Biochemist: The surface this minibinder covers on acyl carrier protein is a hydrophobic patch of helices and loops, edged with mostly acidic residues.

The target is: MERIAAWLHEKNPGLDGPIDVDEDLIEARLIDSMDFLEFIDLLEEISGDSIDLQDVTIDDFRTLGRVERRFLTAPGTAAAPAAAG

The 94-residue starting binder is: SYILSRVEKFKFLYPLYLEHPDELSGEGMYIAAMRTLKILKKDKLVGKIAKELADFLEKVKKENPDDGKDKIFKKNIDLIKKTFDKMEKILENN

This is the structural model for those sequences.
Amino acid sequence: MERIAAWLHEKNPGLDGPIDVDEDLIEARLIDSMDFLEFIDLLEEISGDSIDLQDVTIDDFRTLGRVERRFLTAPGTAAAPAAAG
Amino acid sequence: SYILSRVEKFKFLYPLYLEHPDELSGEGMYIAAMRTLKILKKDKLVGKIAKELADFLEKVKKENPDDGKDKIFKKNIDLIKKTFDKMEKILENN
Repeated sequence: MERIAAWLHEKNPGLDGPIDVDEDLIEARLIDSMDFLEFIDLLEEISGDSIDLQDVTIDDFRTLGRVERRFLTAPGTAAAPAAAG
Repeated sequence: SYILSRVEKFKFLYPLYLEHPDELSGEGMYIAAMRTLKILKKDKLVGKIAKELADFLEKVKKENPDDGKDKIFKKNIDLIKKTFDKMEKILENN
């Protein structure tokens, strides 16, 4: 998460202080169309895996909390099937 | 491949922009397209196609100096989409 906040500060030099986990990044104009490609690349670097964009919508990017839950929570690495338990 | 992933990521932006044009700018879409084309034009399979589209968009911008990037993108959105679709198909077949 810290790397995403650093990237948002880099893109927005006038941005002061920590970014609220529930702040709408798109409505606040902290990210725009051209930023999404870099953002996806950053998320892939953080997660260490490619991101499947098939069912992704704009709402998945609106807040840091949503981004973390959609792209950075690793259910596959923590998804011990009930049968494996 | 890396080049295919660049095409797919740009194409991912189209439905987001079309559904949210008040929140995502056509200027940003133009910039994203040109940045993607800059990468793609180095590729042996699609580089010529990517260069031709980039050169066309630069020619349109030069010939229409009062048009902003937003207007250029919107006027050429179908051509841009069709060209990226073509490049994706070429890359998927190789």

Structural biologist: That is our first reference; each mutant is built on, and compared with, the best design so far. All structures and binding changes here are predicted, not measured.

Biochemist: In the binder's loop, His20 touches target Ile58, Glu23 pairs with target Arg62, and Ser25 hydrogen-bonds to target Asp32 and Ser33. Suppose I swap His20 to Val, Glu23 to Asp and Ser25 to Leu. What happens to predicted binding?

Structural biologist: Predicted binding decreases sharply. Those interactions disappear, and binder Leu24 leaves target Phe36 and Ile58. The loop probably needs its polar anchors to sit properly.

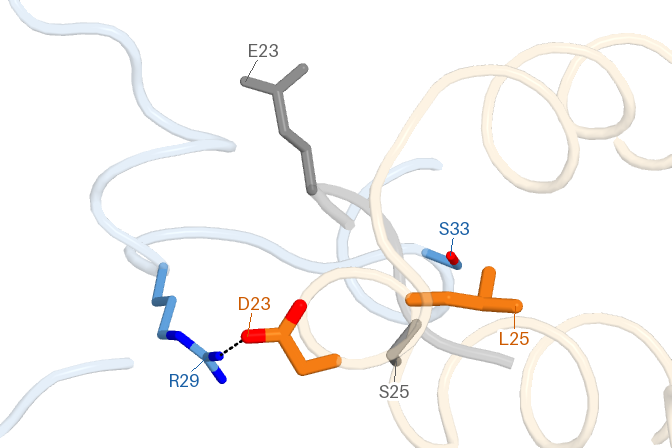
Glu23 to Asp and Ser25 to Leu, overlaid near target Arg29 and Ser33, with old side chains gray, new ones orange and target residues blue. The close-ups each come from a single predicted structure, whose polar contacts are dashed; the discussion ignores those that don't recur across predictions.

Biochemist: Might a mutant with Glu23 to Asp, Ala32 to Leu and Thr36 to Glu be expected to bind more poorly? Glu23 has its salt bridge, and the other two graze target Leu37.

Structural biologist: Yes, poorer binding is expected. Asp23 keeps the bridge, and both other newcomers meet Leu37, but binder Leu16 loses target Phe36. Added bulk may shift the helices.

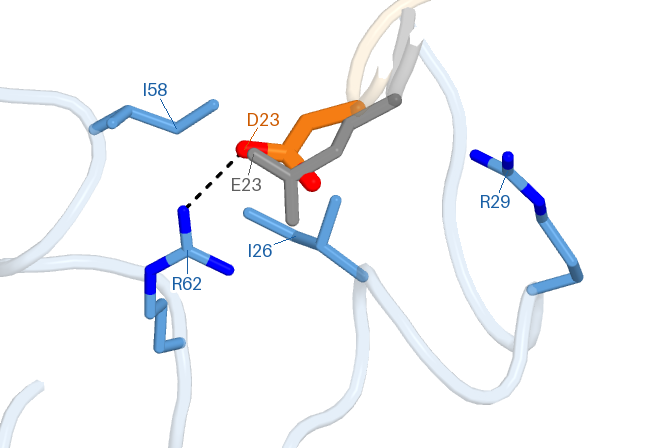
Glu23 to Asp, with target Ile26, Arg29, Ile58 and Arg62.

Biochemist: Do Tyr14 to Leu, Val60 to Tyr and Lys74 to Glu weaken or strengthen modelled binding? None of these positions consistently touches the target.

Structural biologist: They strengthen predicted binding, making this the reference. The new residues form no lasting contacts either, so the interface doesn't explain it.

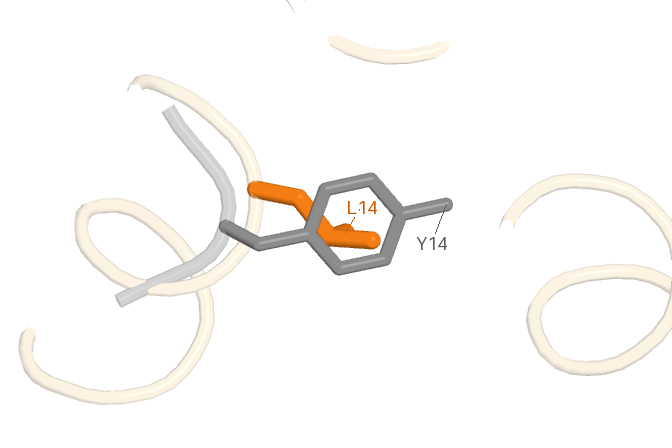
Tyr14 to Leu, with no target residue nearby.

Biochemist: Arg6 pairs with target Asp41, Met29 rests on target Ser33, and Ala32 skims that same helix. Your verdict on Arg6 to His, Met29 to Asn and Ala32 to Val: help, hindrance or neither?

Structural biologist: A large predicted hindrance, with no reliable placement on the target. Histidine, shorter and mostly neutral, may fail to replace the salt bridge.

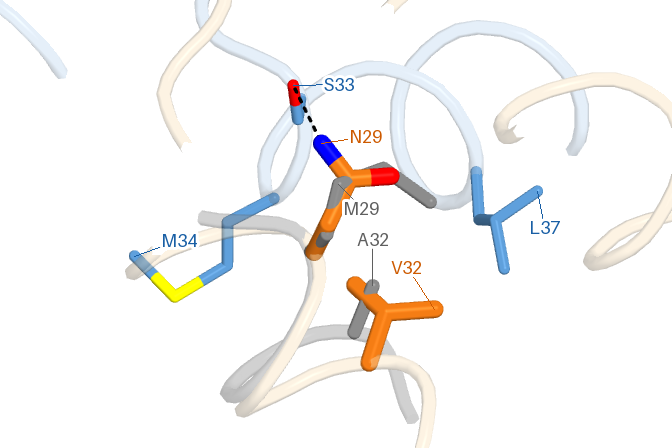
Ala32 to Val and Met29 to Asn, with target Ser33, Met34 and Leu37.

Biochemist: Lys9 bridges target Asp41 and Glu44, while Phe12 nestles among target Ile40, Leu53, Val56 and Phe61. What happens with Lys9 to Leu, Phe12 to Trp and Ala32 to Asp?

Structural biologist: Computed binding falls steeply, and the arrangement becomes uncertain. Lost positive charge, an oversized ring or an acid beside hydrophobic residues could each contribute.

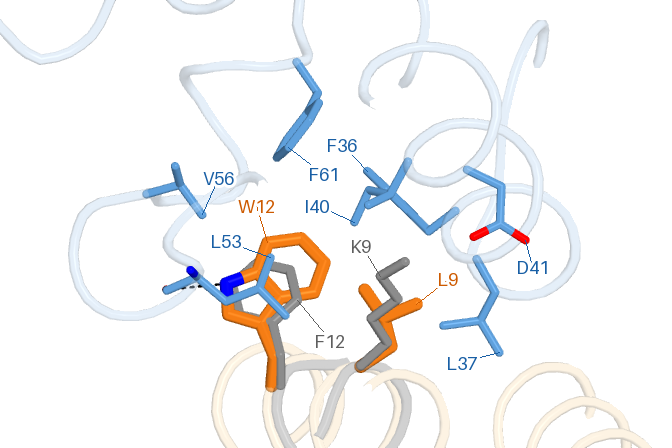
Phe12 to Trp and Lys9 to Leu, with target Ile40, Asp41, Leu53 and Phe61.

Biochemist: Might a mutant with Pro15 to Lys, Gly26 to Ala and Glu92 to Lys be expected to bind more poorly? All three positions lack stable target contacts.

Structural biologist: No, this mutant is predicted to bind better and becomes the reference. The new residues stay unengaged, though binder Leu13 gains target Ser33. Replacing proline and glycine may steady the first two helices.

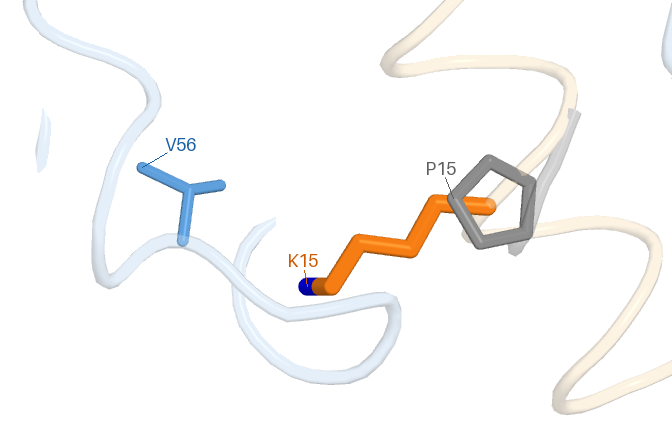
Pro15 to Lys, with target Val56.

Biochemist: Do Arg6 to Tyr, Phe10 to Met and Ala32 to Tyr weaken or strengthen computed binding? Arg6 holds target Asp41; the others brush target Leu37.

Structural biologist: They greatly weaken it in the prediction, leaving no dependable complex. Tyrosine lacks arginine's charge, and may be too large at position 32.

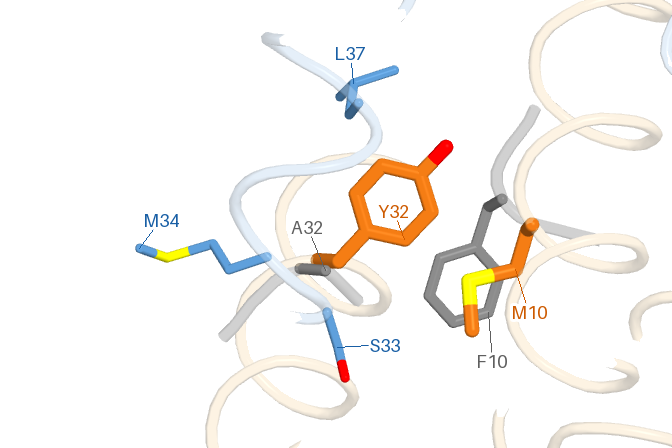
Ala32 to Tyr and Phe10 to Met, with target Ser33, Met34 and Leu37.

Biochemist: Would Lys9 to Gly with Leu24 to Lys help or hinder? Lys9 has its two acidic partners, and Leu24 covers target Phe36 and Ile58.

Structural biologist: A severe hindrance is predicted, with no clear docking. Presumably glycine forfeits the salt bridges while lysine brings charge onto a greasy surface.

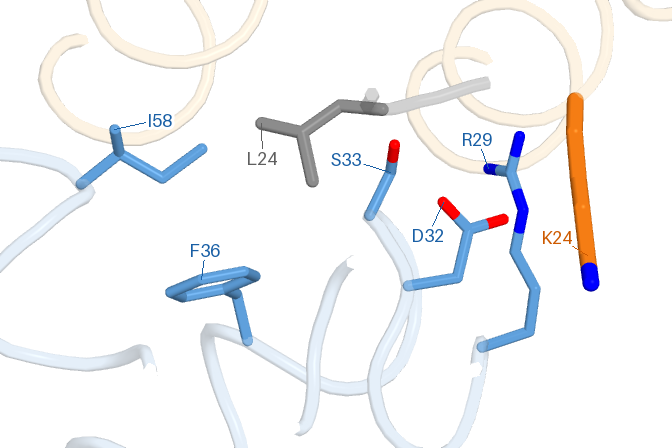
Leu24 to Lys, with target Asp32, Ser33, Phe36 and Ile58.

Biochemist: What happens with Lys15 to Tyr, Leu16 to Met and Leu24 to Arg? Lys15 is free, while both leucines lie against target Phe36 and Ile58.

Structural biologist: Modelled binding drops sharply, and the new contacts are uncertain. Charge at position 24 is again a suspect, though it isn't tested alone.

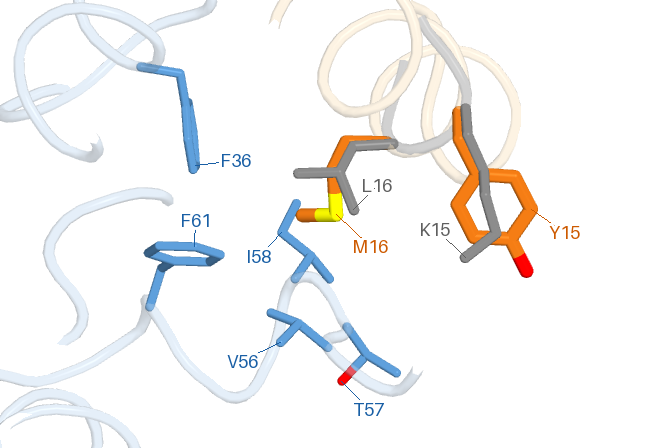
Leu16 to Met and Lys15 to Tyr, with target Phe36, Val56, Thr57 and Ile58.

Biochemist: Is a mutant with Lys9 to Leu, Leu16 to Phe and Leu24 to Phe predicted to bind more poorly? That replaces the bridging lysine and the same two leucines.

Structural biologist: Yes, weaker binding is expected. Phe24 spreads its contacts and Leu9 finds hydrophobic partners, but Phe16 keeps only target Ile58. The extra packing apparently cannot offset that and the lysine's lost bridges.

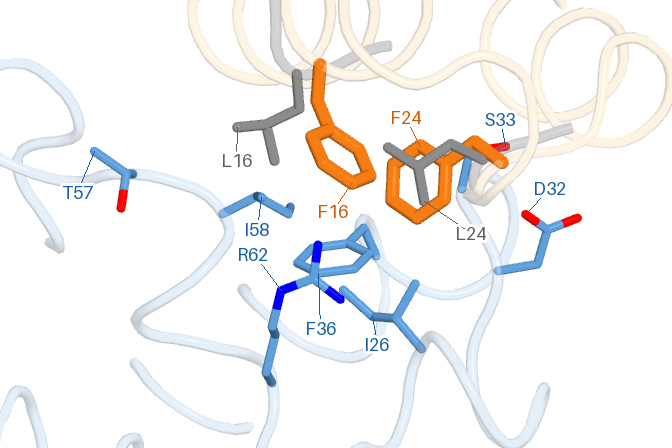
Leu24 to Phe and Leu16 to Phe, with target Ile26, Phe36, Thr57 and Ile58.

Biochemist: Asp22 just reaches target Arg29, and Ile31 leans on target Met34. Do Asp22 to Glu and Ile31 to Val weaken or strengthen predicted binding?

Structural biologist: They strengthen computed binding, giving a new reference. Glu22 makes a backbone hydrogen bond with Arg29, and Val31 retains Met34. Binder Phe10 now engages target Leu37, and binder Arg35 pairs with target Asp35, suggesting a better overall fit.

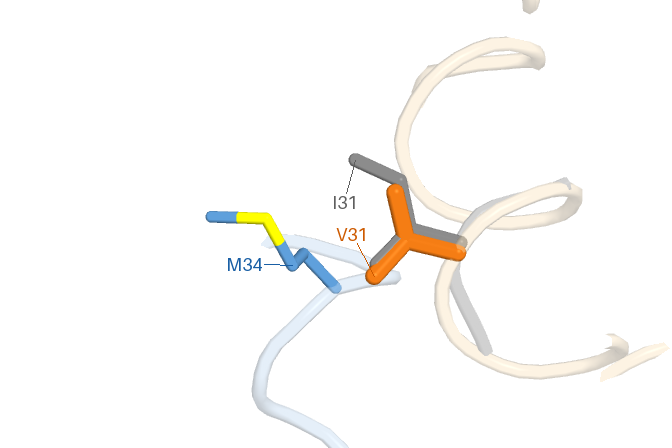
Ile31 to Val, with target Met34.

Biochemist: Your verdict on Arg6 to Lys, His20 to Trp and Val31 to Glu? Their present partners are target Asp41, Ile58 and Met34, respectively.

Structural biologist: A major predicted hindrance. Those partners remain, but the Phe10 and Arg35 contacts just gained are lost. Glutamate may sit poorly on hydrophobic Met34.

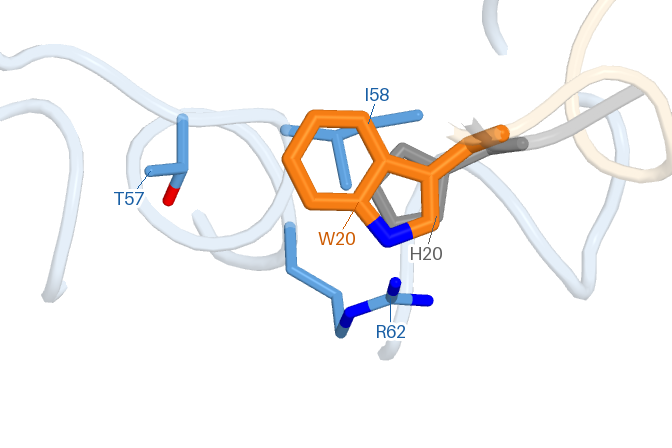
His20 to Trp, with target Thr57, Ile58 and Arg62.

Biochemist: Suppose I introduce Phe12 to Thr, Leu16 to Gly and Glu22 to Leu. The first two cover the hydrophobic patch, and Glu22 bonds to target Arg29. What happens?

Structural biologist: Predicted binding decreases greatly. Thr12 keeps only target Val56, Gly16 hardly reaches target Ile58, and Leu22 lets go. The smaller residues probably leave the patch underfilled.

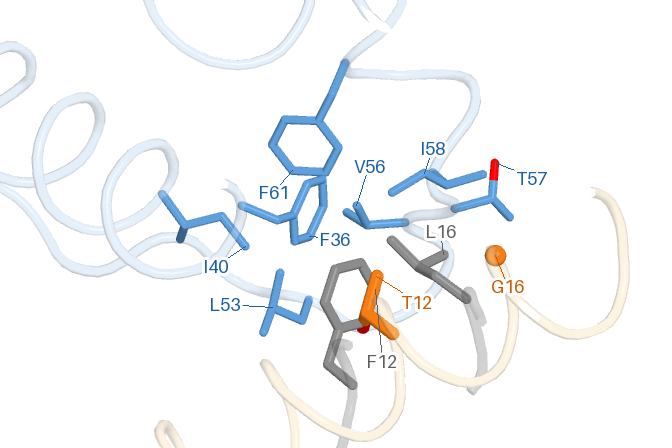
Phe12 to Thr and Leu16 to Gly, with target Phe36, Ile40, Val56 and Ile58.

Biochemist: Might a mutant with Arg6 to Lys, Met29 to Asp and Lys89 to Glu be expected to bind more poorly? Arg6 meets target Asp41, Met29 meets target Ser33, and Lys89 has no regular partner.

Structural biologist: Yes, much poorer binding is expected. Lys6 keeps the bridge and Asp29 hydrogen-bonds to Ser33, but binder Ser25 loses its backbone bond to target Asp32, and binder Arg35 its salt bridge. Nearby target acids may repel Asp29.

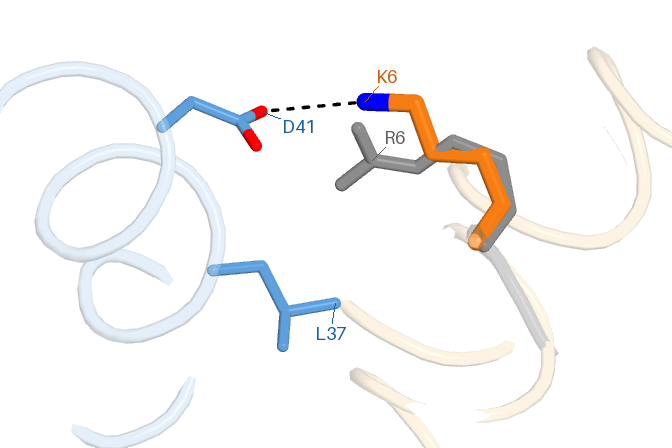
Arg6 to Lys, with target Leu37 and Asp41.

Biochemist: Do Lys9 to Tyr and Gly28 to Tyr weaken or strengthen modelled binding? Lys9 touches target Ile40 besides its two acids; Gly28 skims target Ser33 and Met34.

Structural biologist: They weaken predicted binding severely, with no convincing bound arrangement. Lost salt bridges and crowding at position 28 are both plausible causes.

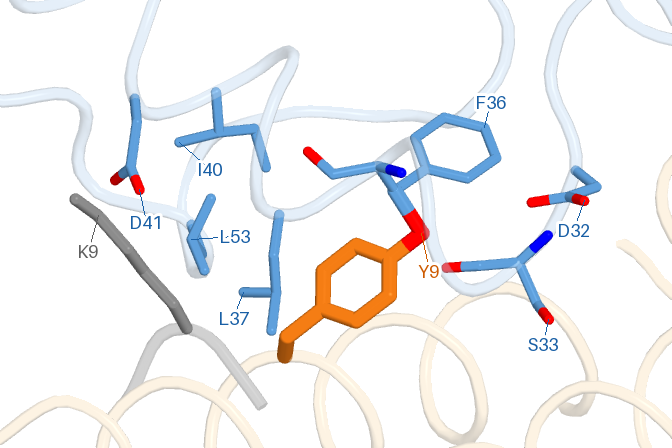
Lys9 to Tyr, with target Leu37, Ile40, Asp41 and Leu53.

Biochemist: Help, hindrance or neither for Arg6 to Phe, Lys15 to Tyr and Gly28 to Trp? Arg6 bridges target Asp41, Lys15 brushes target Val56, and Gly28 faces target Ser33.

Structural biologist: A large computed hindrance, and the binder cannot be placed reliably. Again, the trouble may be losing a salt bridge while forcing a ring into glycine's space.

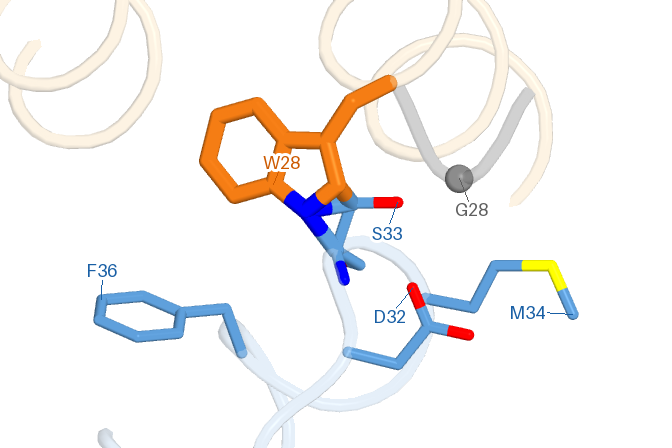
Gly28 to Trp, with target Asp32, Ser33, Met34 and Phe36.

Biochemist: What happens with Leu24 to Ser, Gly28 to Phe and Ala32 to Asp? Leu24 now spans target Asp32, Ser33, Phe36 and Ile58; the others graze Ser33.

Structural biologist: Expected binding falls steeply, without a trustworthy structure. Serine probably gives up hydrophobic cover, while the other swaps put bulk and charge where the helices approach closely.

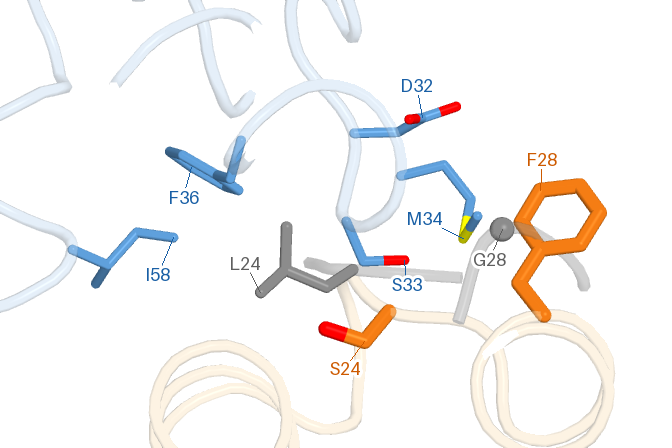
Leu24 to Ser and Gly28 to Phe, with target Ser33, Met34, Phe36 and Ile58.

Biochemist: Is a mutant with Leu24 to Phe, Val31 to Lys and Arg35 to Glu expected to bind more poorly? Leu24 sits as before, Val31 touches target Met34, and Arg35 holds that residue's backbone and target Asp35.

Structural biologist: Yes, far poorer binding is predicted. Phe24 keeps most partners and Lys31 still meets Met34, but Glu35 disengages, probably repelled by the target's aspartate.

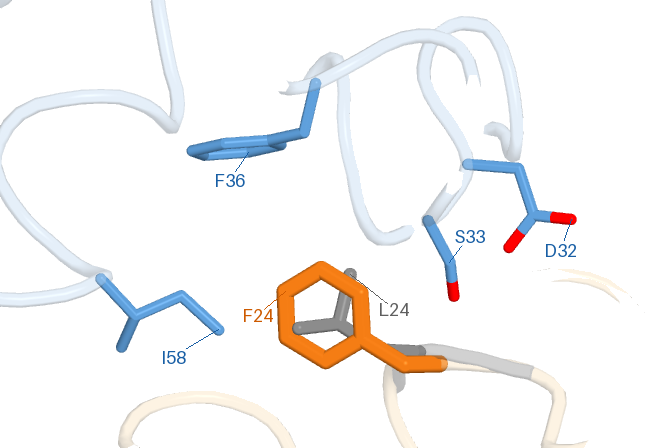
Leu24 to Phe, with target Asp32, Ser33, Phe36 and Ile58.

Biochemist: Which design comes out best?

Structural biologist: The one carrying Tyr14 to Leu, Pro15 to Lys, Asp22 to Glu, Gly26 to Ala, Ile31 to Val, Val60 to Tyr, Lys74 to Glu and Glu92 to Lys. It is predicted to bind far better than the start, with a confidently modelled interface.

Its sequence is: SYILSRVEKFKFLLKLYLEHPEELSAEGMYVAAMRTLKILKKDKLVGKIAKELADFLEKYKKENPDDGKDKIFEKNIDLIKKTFDKMEKILKNN

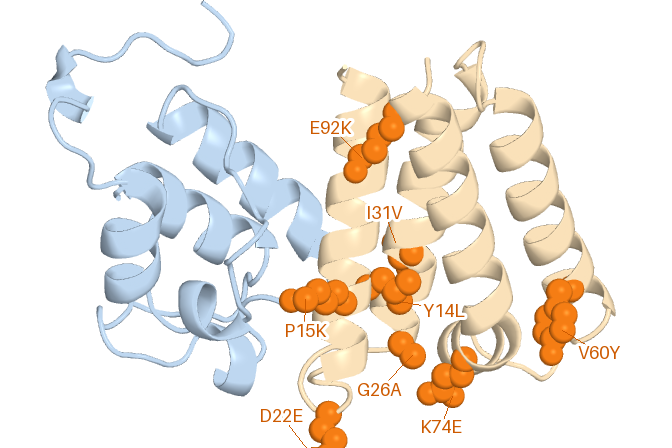
The final complex, with the target pale blue, the binder pale orange and changed side chains as orange spheres.

Biochemist: So what does this target want from a binder?

Structural biologist: The predictions favor binder Phe12, Leu13, Leu16 and Leu24 covering the hydrophobic patch, flanked by Phe10, His20, Met29 and Val31. Around them, they favor positive Arg6, Lys9 and Arg35 facing target Asp41, Glu44 and Asp35. The binder's loop is held by polar residues: Glu22 at target Arg29, Glu23 at target Arg62, and Ser25 at target Asp32 and Ser33.

They disfavor shrinking the central hydrophobic residues, removing those positive charges, placing charge at binder positions 24, 29 or 31, and enlarging Gly28 or Ala32. The predicted gains come from conservative swaps at the rim and changes outside the contact surface. Because the swaps come in groups, each position's share remains an inference.